# Shaping a Minibinder Against a DUF1641 Protein

The starting design is a 64-residue minibinder whose two helices lie against a largely helical site on a DUF1641 domain-containing protein from Planococcaceae.

Target sequence: MEKAKAPIVIGLDEKSWEEKIDKVEKWFGQLLMIQASFRQLAEQTAGKIGEAHIKTAVLRMAENAKEHEQQIGELYKAIGRDSSDTRRKAGELMGKMSDALDNLQTMLGGTTGYWKELHQLHLLNLNAMSAFGMAEQLGLALGLSNVVDIVFPILHDKQKNHMLLQEYTLEIGAVSVLYDRDFD

Starting binder: MRILLLFRFLFLLFFFFRRVRAAYRIIERNGKNIGKNKKFIKEASDKQLKIIIKSFEQMLEEEK

On the binder's first helix, R8 and R19 form salt bridges with target E167 and E136, while F11 and L12 rest against target M163. On the second, F40 sits by target L140, K47 pairs with target D149, and Q48, I51 and I52 gather around target F152.

All structures and effects on binding described here come from computational prediction, not from laboratory measurement. Each candidate is made from the baseline, the best design so far, and every change is to the binder.

## 1. F11Y + F15V

The predicted verdict on F11Y + F15V is detrimental. In the baseline's first helix, F11 lies against target M163 and F15 grazes target Q159. The candidate adds a hydroxyl to one ring and replaces the other with a small branched group. It cannot be placed reliably on the target, so contacts cannot show which change is responsible. Both are dropped.

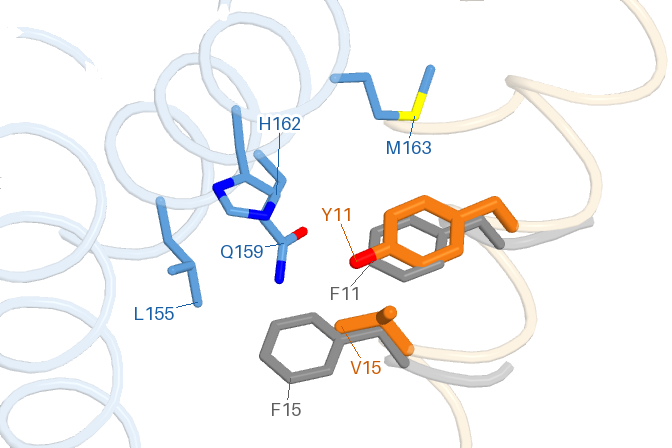
F11Y + F15V near target L155, Q159, H162 and M163, with old side chains gray, new ones orange and target residues blue. Here and below, any dashes link polar atoms that lie close in one sampled model; a bond that most other predictions lack is treated as absent in the text.

## 2. A44K

In a word, the prediction for A44K is better. Alanine at this second-helix position hardly reaches target L140 and V148. Lysine lies along both, contacts and hydrogen-bonds to target S145, and forms a salt bridge with target D149. Its hydrocarbon stem and charged tip appear well matched to a nonpolar patch with an acidic edge. A44K joins the baseline.

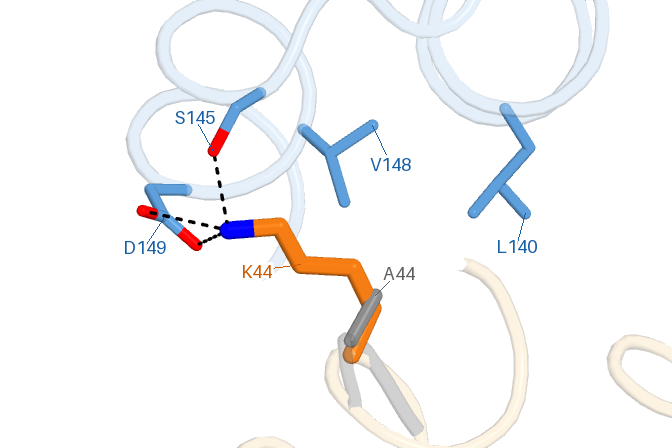
A44K beside target L140, S145, V148 and D149.

## 3. R8M + I52Y

With R8M + I52Y, the modelled complex seems far more loosely bound. Methionine cannot reproduce the first helix's salt bridge from R8 to target E167, and tyrosine may crowd the spot where second-helix I52 meets target F152 and H156. No dependable pose emerges to separate these possibilities, and the baseline stands.

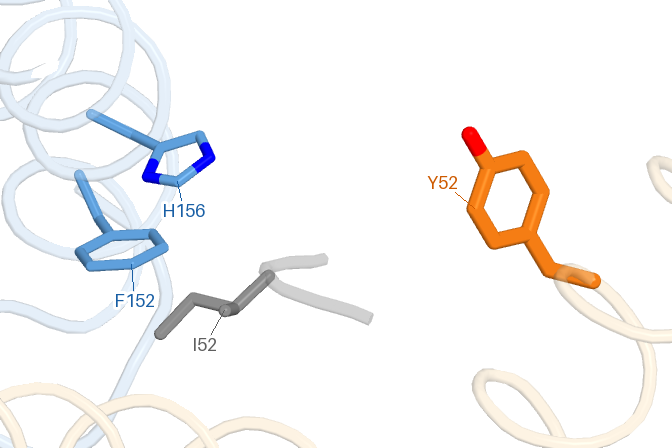
I52Y near target F152 and H156, with the candidate laid onto the earlier design's pose.

## 4. R19T

By the model's reckoning, R19T binds about as well as the baseline. Threonine keeps this first-helix position's backbone hydrogen bond to target Q137, but gives up the salt bridge to target E136 and packing against F152 and L155. New contacts may compensate: binder L12 reaches target K160, and binder F16 reaches target F152. R19 stays.

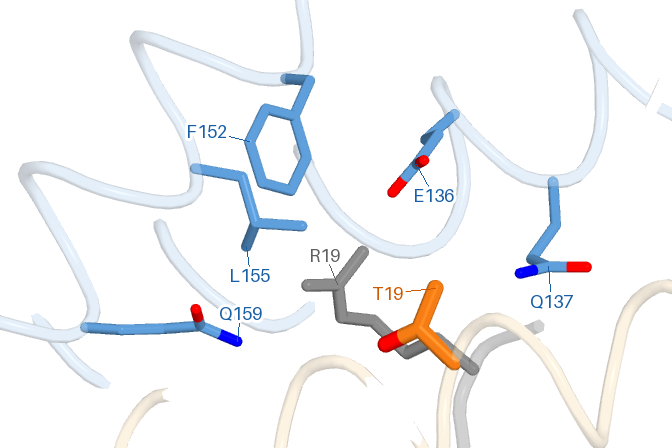
R19T among target E136, Q137, F152, L155 and Q159.

## 5. K32L + N37Y

For K32L + N37Y, predicted binding stays about where it was. On the second helix, N37 touches target I8; tyrosine extends to V9 and L140 as well and hydrogen-bonds to the L140 backbone. However, binder loop residue 32 loses its faint contact with target V9, and binder R19 loses its bond to target Q137. Gains and losses may cancel, and neither change is kept.

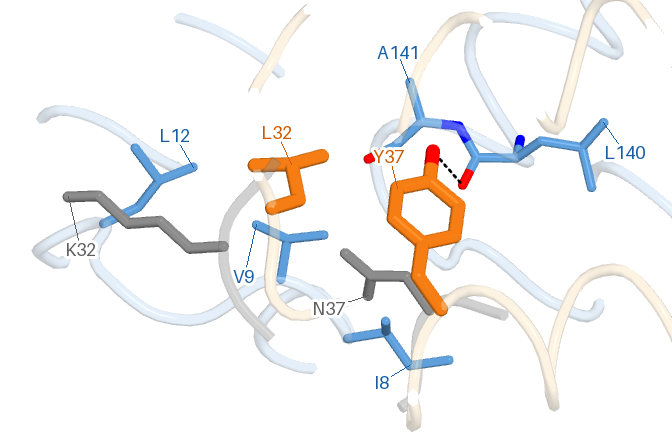
K32L + N37Y near target I8, V9, L12, L140 and A141.

## 6. L4I + I51F

Computed against the baseline, L4I + I51F is positive for binding. First-helix residue 4 only brushes target E167, before and after. On the second helix, I51 contacts target F152, whereas phenylalanine spreads across F152, P153 and H156. The broader ring is the likelier source of the gain, which comes despite a lost hydrogen bond between binder S55 and target K160. Both changes are carried forward.

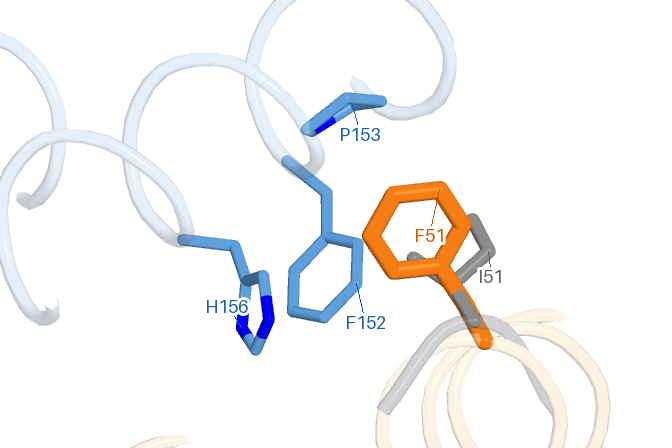
I51F against target F152, P153 and H156.

## 7. R8L

The model judges R8L strongly detrimental. Leucine preserves this first-helix position's packing against target M163 but cannot form the salt bridge to target E167. Binder L12 also loses contact with M163. The result suggests that nonpolar contact alone is insufficient here and that the charge pair helps seat the helix. R8 is retained.

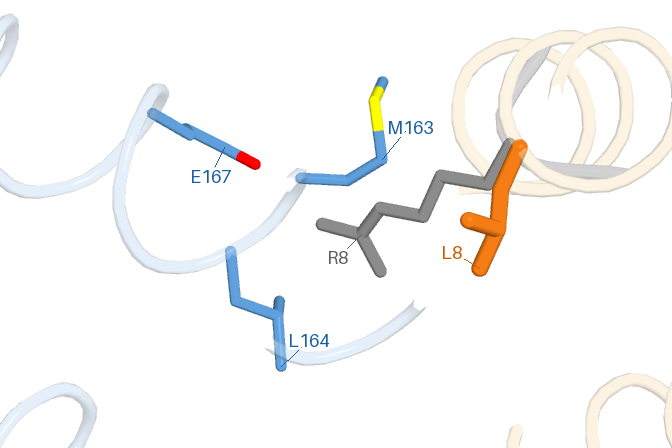
R8L beside target M163, L164 and E167.

## 8. F11R + K44A

Put briefly, F11R + K44A is predicted to be much worse. Arginine brings a charge to where first-helix F11 meets target M163. Alanine removes the second-helix lysine that spans target L140, S145 and V148 and pairs with D149. That loss is a plausible cause, given candidate 2, but no trustworthy pose is available to confirm it. Neither change is adopted.

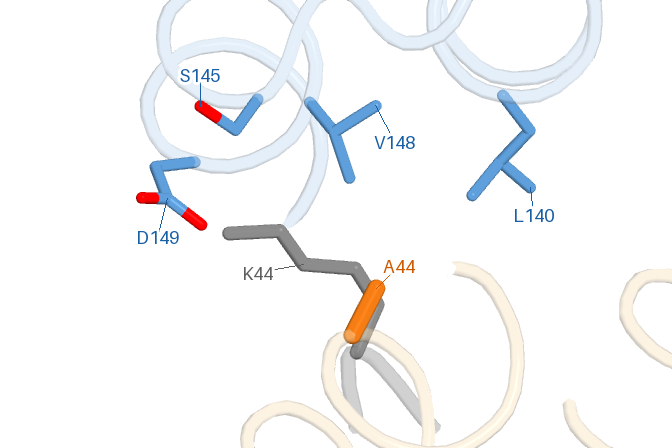
K44A beside target L140, S145, V148 and D149.

## 9. F15S + K32Y

With F15S + K32Y, the predicted complex seems more tightly bound. On the first helix, serine turns a glancing contact with target Q159 into a hydrogen bond. In the binder's loop, tyrosine rests against target L12, where lysine lay against target G11. Binder A23 also gains a backbone hydrogen bond to target Q137, and binder M59 reaches target K160, though some packing is lost elsewhere. Either the small polar group or the new ring could be helping, and both enter the baseline.

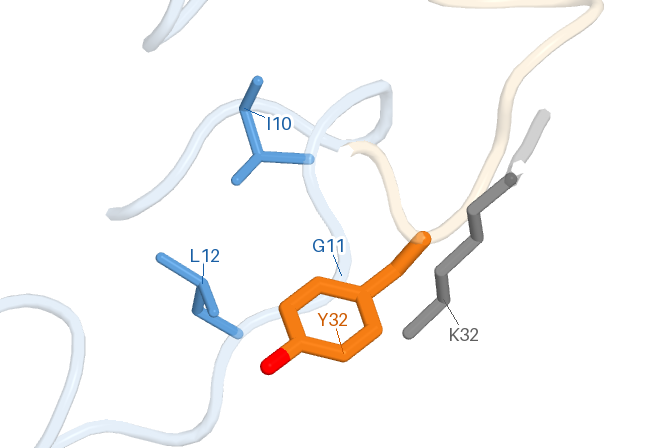
K32Y near target I10, G11 and L12.

## 10. A23G + I52K

The model rates A23G + I52K a far weaker binder than the baseline. Glycine removes the methyl group that touches target L140 and may loosen the first helix. Lysine puts a charge where the second helix meets the ring of target F152. Either could be costly, but the candidate's placement is too uncertain to tell. Both are discarded.

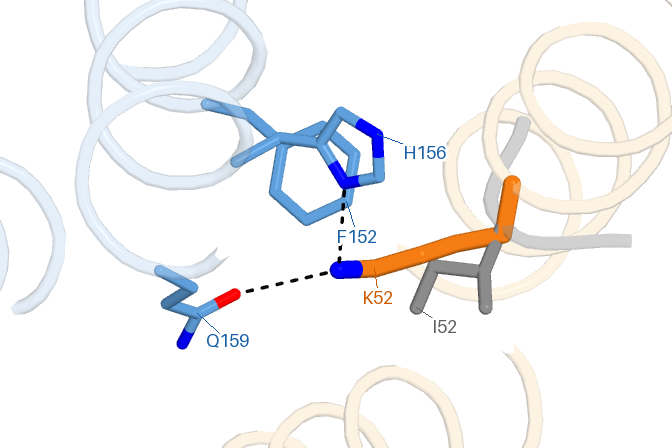
I52K near target F152, H156 and Q159.

## 11. A23Q + Y32F

When it comes to A23Q + Y32F, predicted binding gets much worse. Glutamine still touches target L140, but binder residues 19 and 23 both lose their backbone hydrogen bonds to target Q137. In the loop, phenylalanine leaves target L12 and only skims target I8. Added bulk may displace the first helix, or the missing hydroxyl may reposition the loop. The baseline is unchanged.

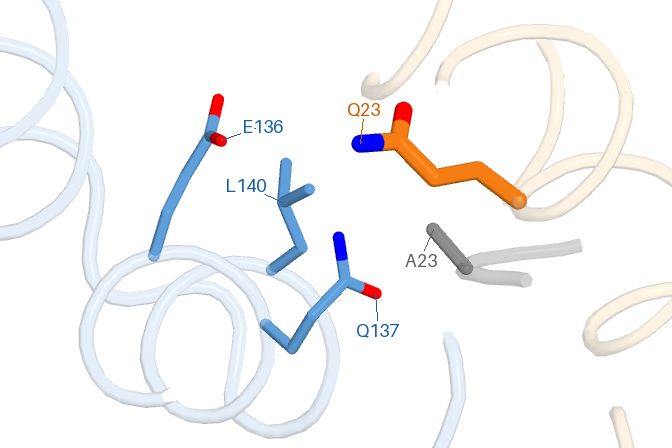
A23Q beside target E136, Q137 and L140.

## 12. N37V + I52L

The computed outcome of N37V + I52L is negative for binding. Both changes lie on the second helix. Valine firms up asparagine's marginal contact with target V9, and leucine meets target F152 as isoleucine does. These contacts do not explain the decline, and the pair is set aside.

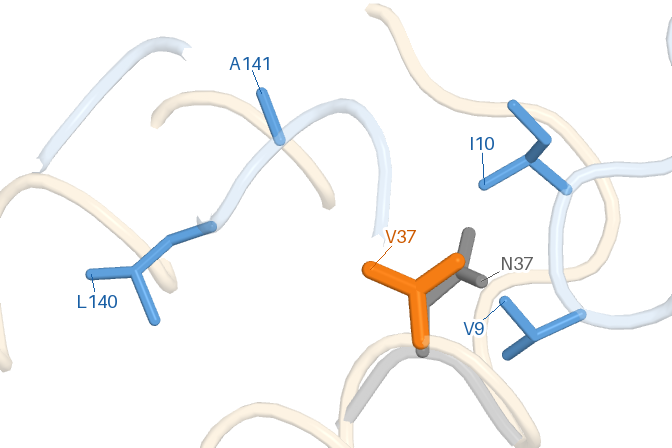
N37V near target V9, I10, L140 and A141.

## 13. I34V + N37Q

The computed verdict on I34V + N37Q is beneficial. On the second helix, residue 34 makes no lasting target contact in either form. Where N37 scarcely reaches target V9, glutamine lies against V9 and I10 and hydrogen-bonds to the backbone of target A141. Binder F40 also gains target V148. Glutamine's extra methylene probably brings its amide within reach, although a contribution from I34V cannot be excluded. Both changes are kept.

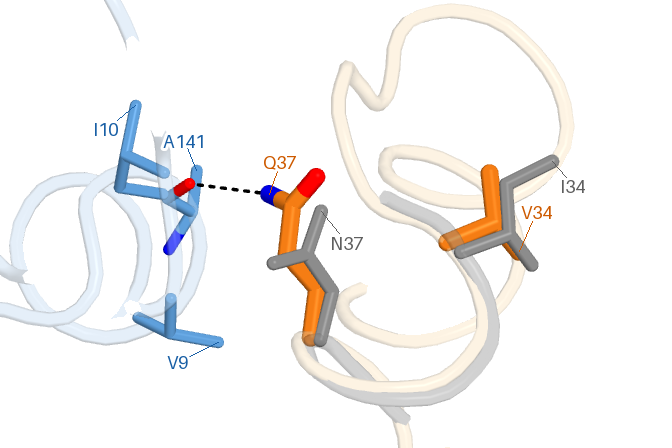
I34V + N37Q with target V9, I10 and A141.

## 14. K44E

In short, the prediction for K44E is far worse. Glutamate still lies against target L140, S145 and V148, but loses the hydrogen bond to S145 and sets a negative charge beside target D149. Farther along the second helix, binder Q48 loses its hydrogen bond to target E136. Because residue 44 keeps its packing, charge reversal is the likely cause. K44 remains.

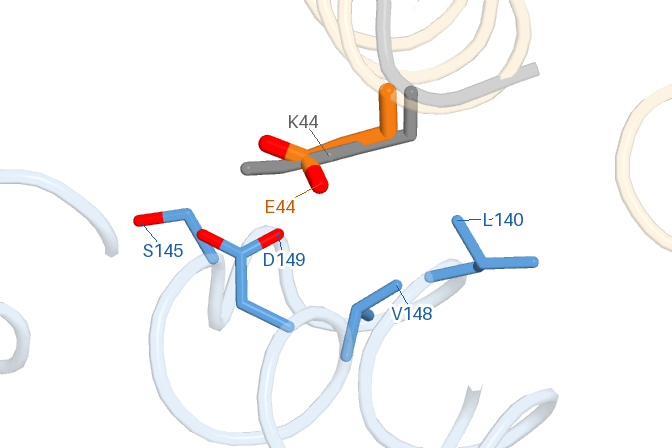
K44E beside target L140, S145, V148 and D149.

## 15. F17Y + K39E

With F17Y + K39E, the computed complex seems much more loosely bound. Neither first-helix residue 17 nor second-helix residue 39 touches the target consistently, before or after, so contacts offer no explanation. An effect on the binder's fold or overall charge is possible. Neither change is retained.

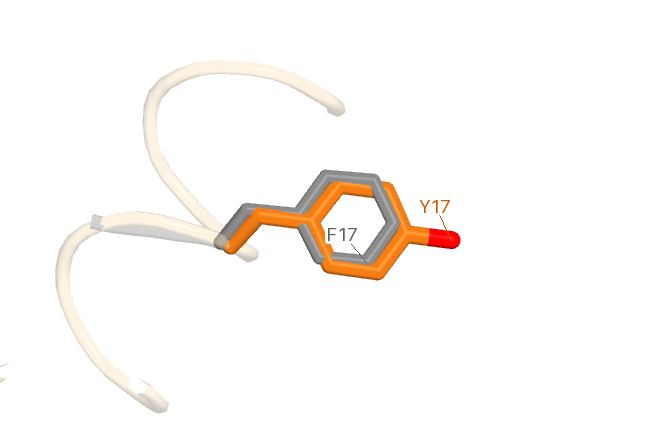
F17Y, with no target residue close enough to be drawn.

## 16. V20T + F56Y

By the model's estimate, V20T + F56Y is about as good a binder as the baseline. Each change introduces a hydroxyl, on the first and second helix respectively, at a position with no persistent target contact. Binder A23 loses its backbone hydrogen bond to target Q137 at little apparent cost. The baseline stands.

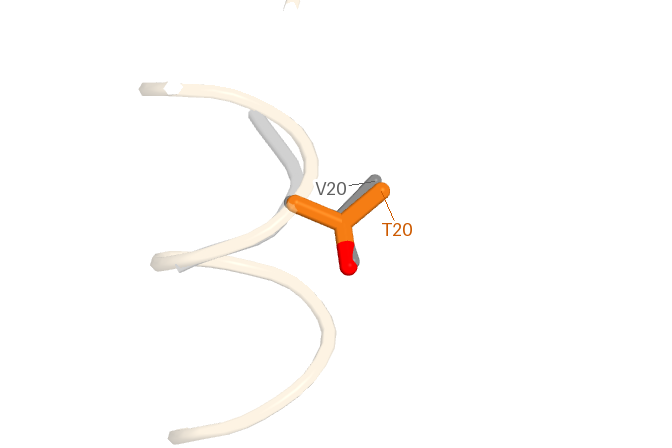
V20T, with no target residue near enough to appear.

## 17. F11R + Q58E

As for F11R + Q58E, predicted binding holds roughly level. On the first helix, arginine keeps phenylalanine's contact with target M163 and exchanges packing against target Q159 for a hydrogen bond to Q166. Its long stem may stand in for the ring. Second-helix residue 58 has no stable target contact either way, while binder F40 and M59 lose touch with target V148 and K160, respectively. The pair is not adopted.

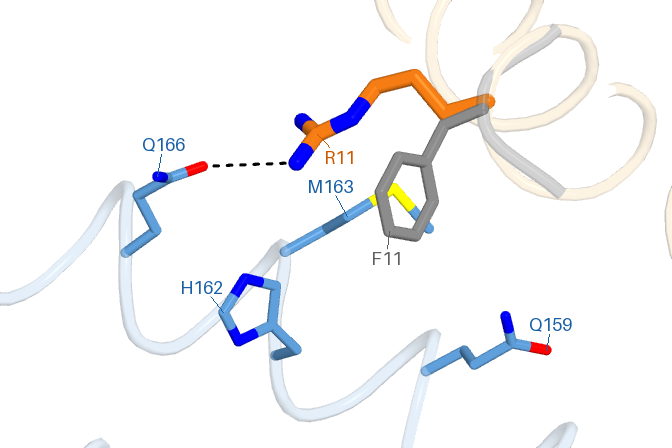
F11R among target Q159, H162, M163 and Q166.

## The final design

The best design is candidate 13, which carries L4I + F15S + K32Y + I34V + N37Q + A44K + I51F. It is predicted to bind far better than the starting design, and its interface is modelled with confidence.

Final binder: MRIILLFRFLFLLFSFFRRVRAAYRIIERNGYNVGKQKKFIKEKSDKQLKFIIKSFEQMLEEEK

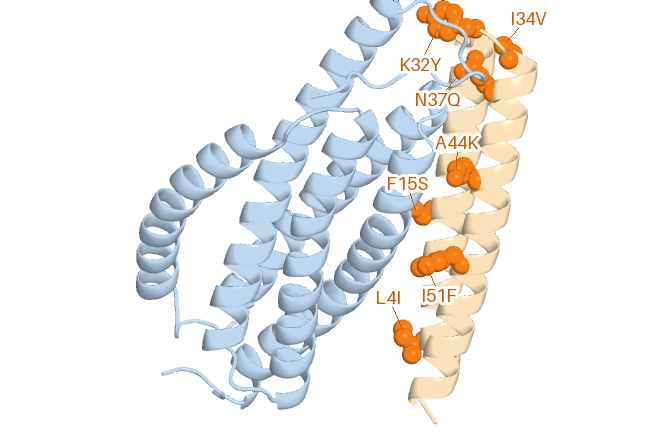
The whole final complex, with the target pale blue, the binder pale orange and side chains that differ from the start as orange spheres.

## What this target wants from a binder

The predictions most clearly favor long, positively charged side chains at binder positions 8 and 44, facing target E167 and D149. Single changes support both. Salt bridges are not all equally valuable, however, since the one from binder R19 can be lost with little predicted effect.

Paired changes give more tentative guidance. They favor a ring at binder position 51 over target F152, P153 and H156, a small hydrogen-bonding group at 15 beside target Q159, tyrosine at 32 against target L12, and glutamine at 37 reaching the backbone of target A141. Binder position 11 appears to accept either phenylalanine or arginine against target M163.

Above all, the predictions favor avoiding a nonpolar replacement for binder R8 or an acid at position 44. They also lean toward keeping binder A23 small and leaving I52, F17 and K39 alone, although each of these was changed only alongside another residue.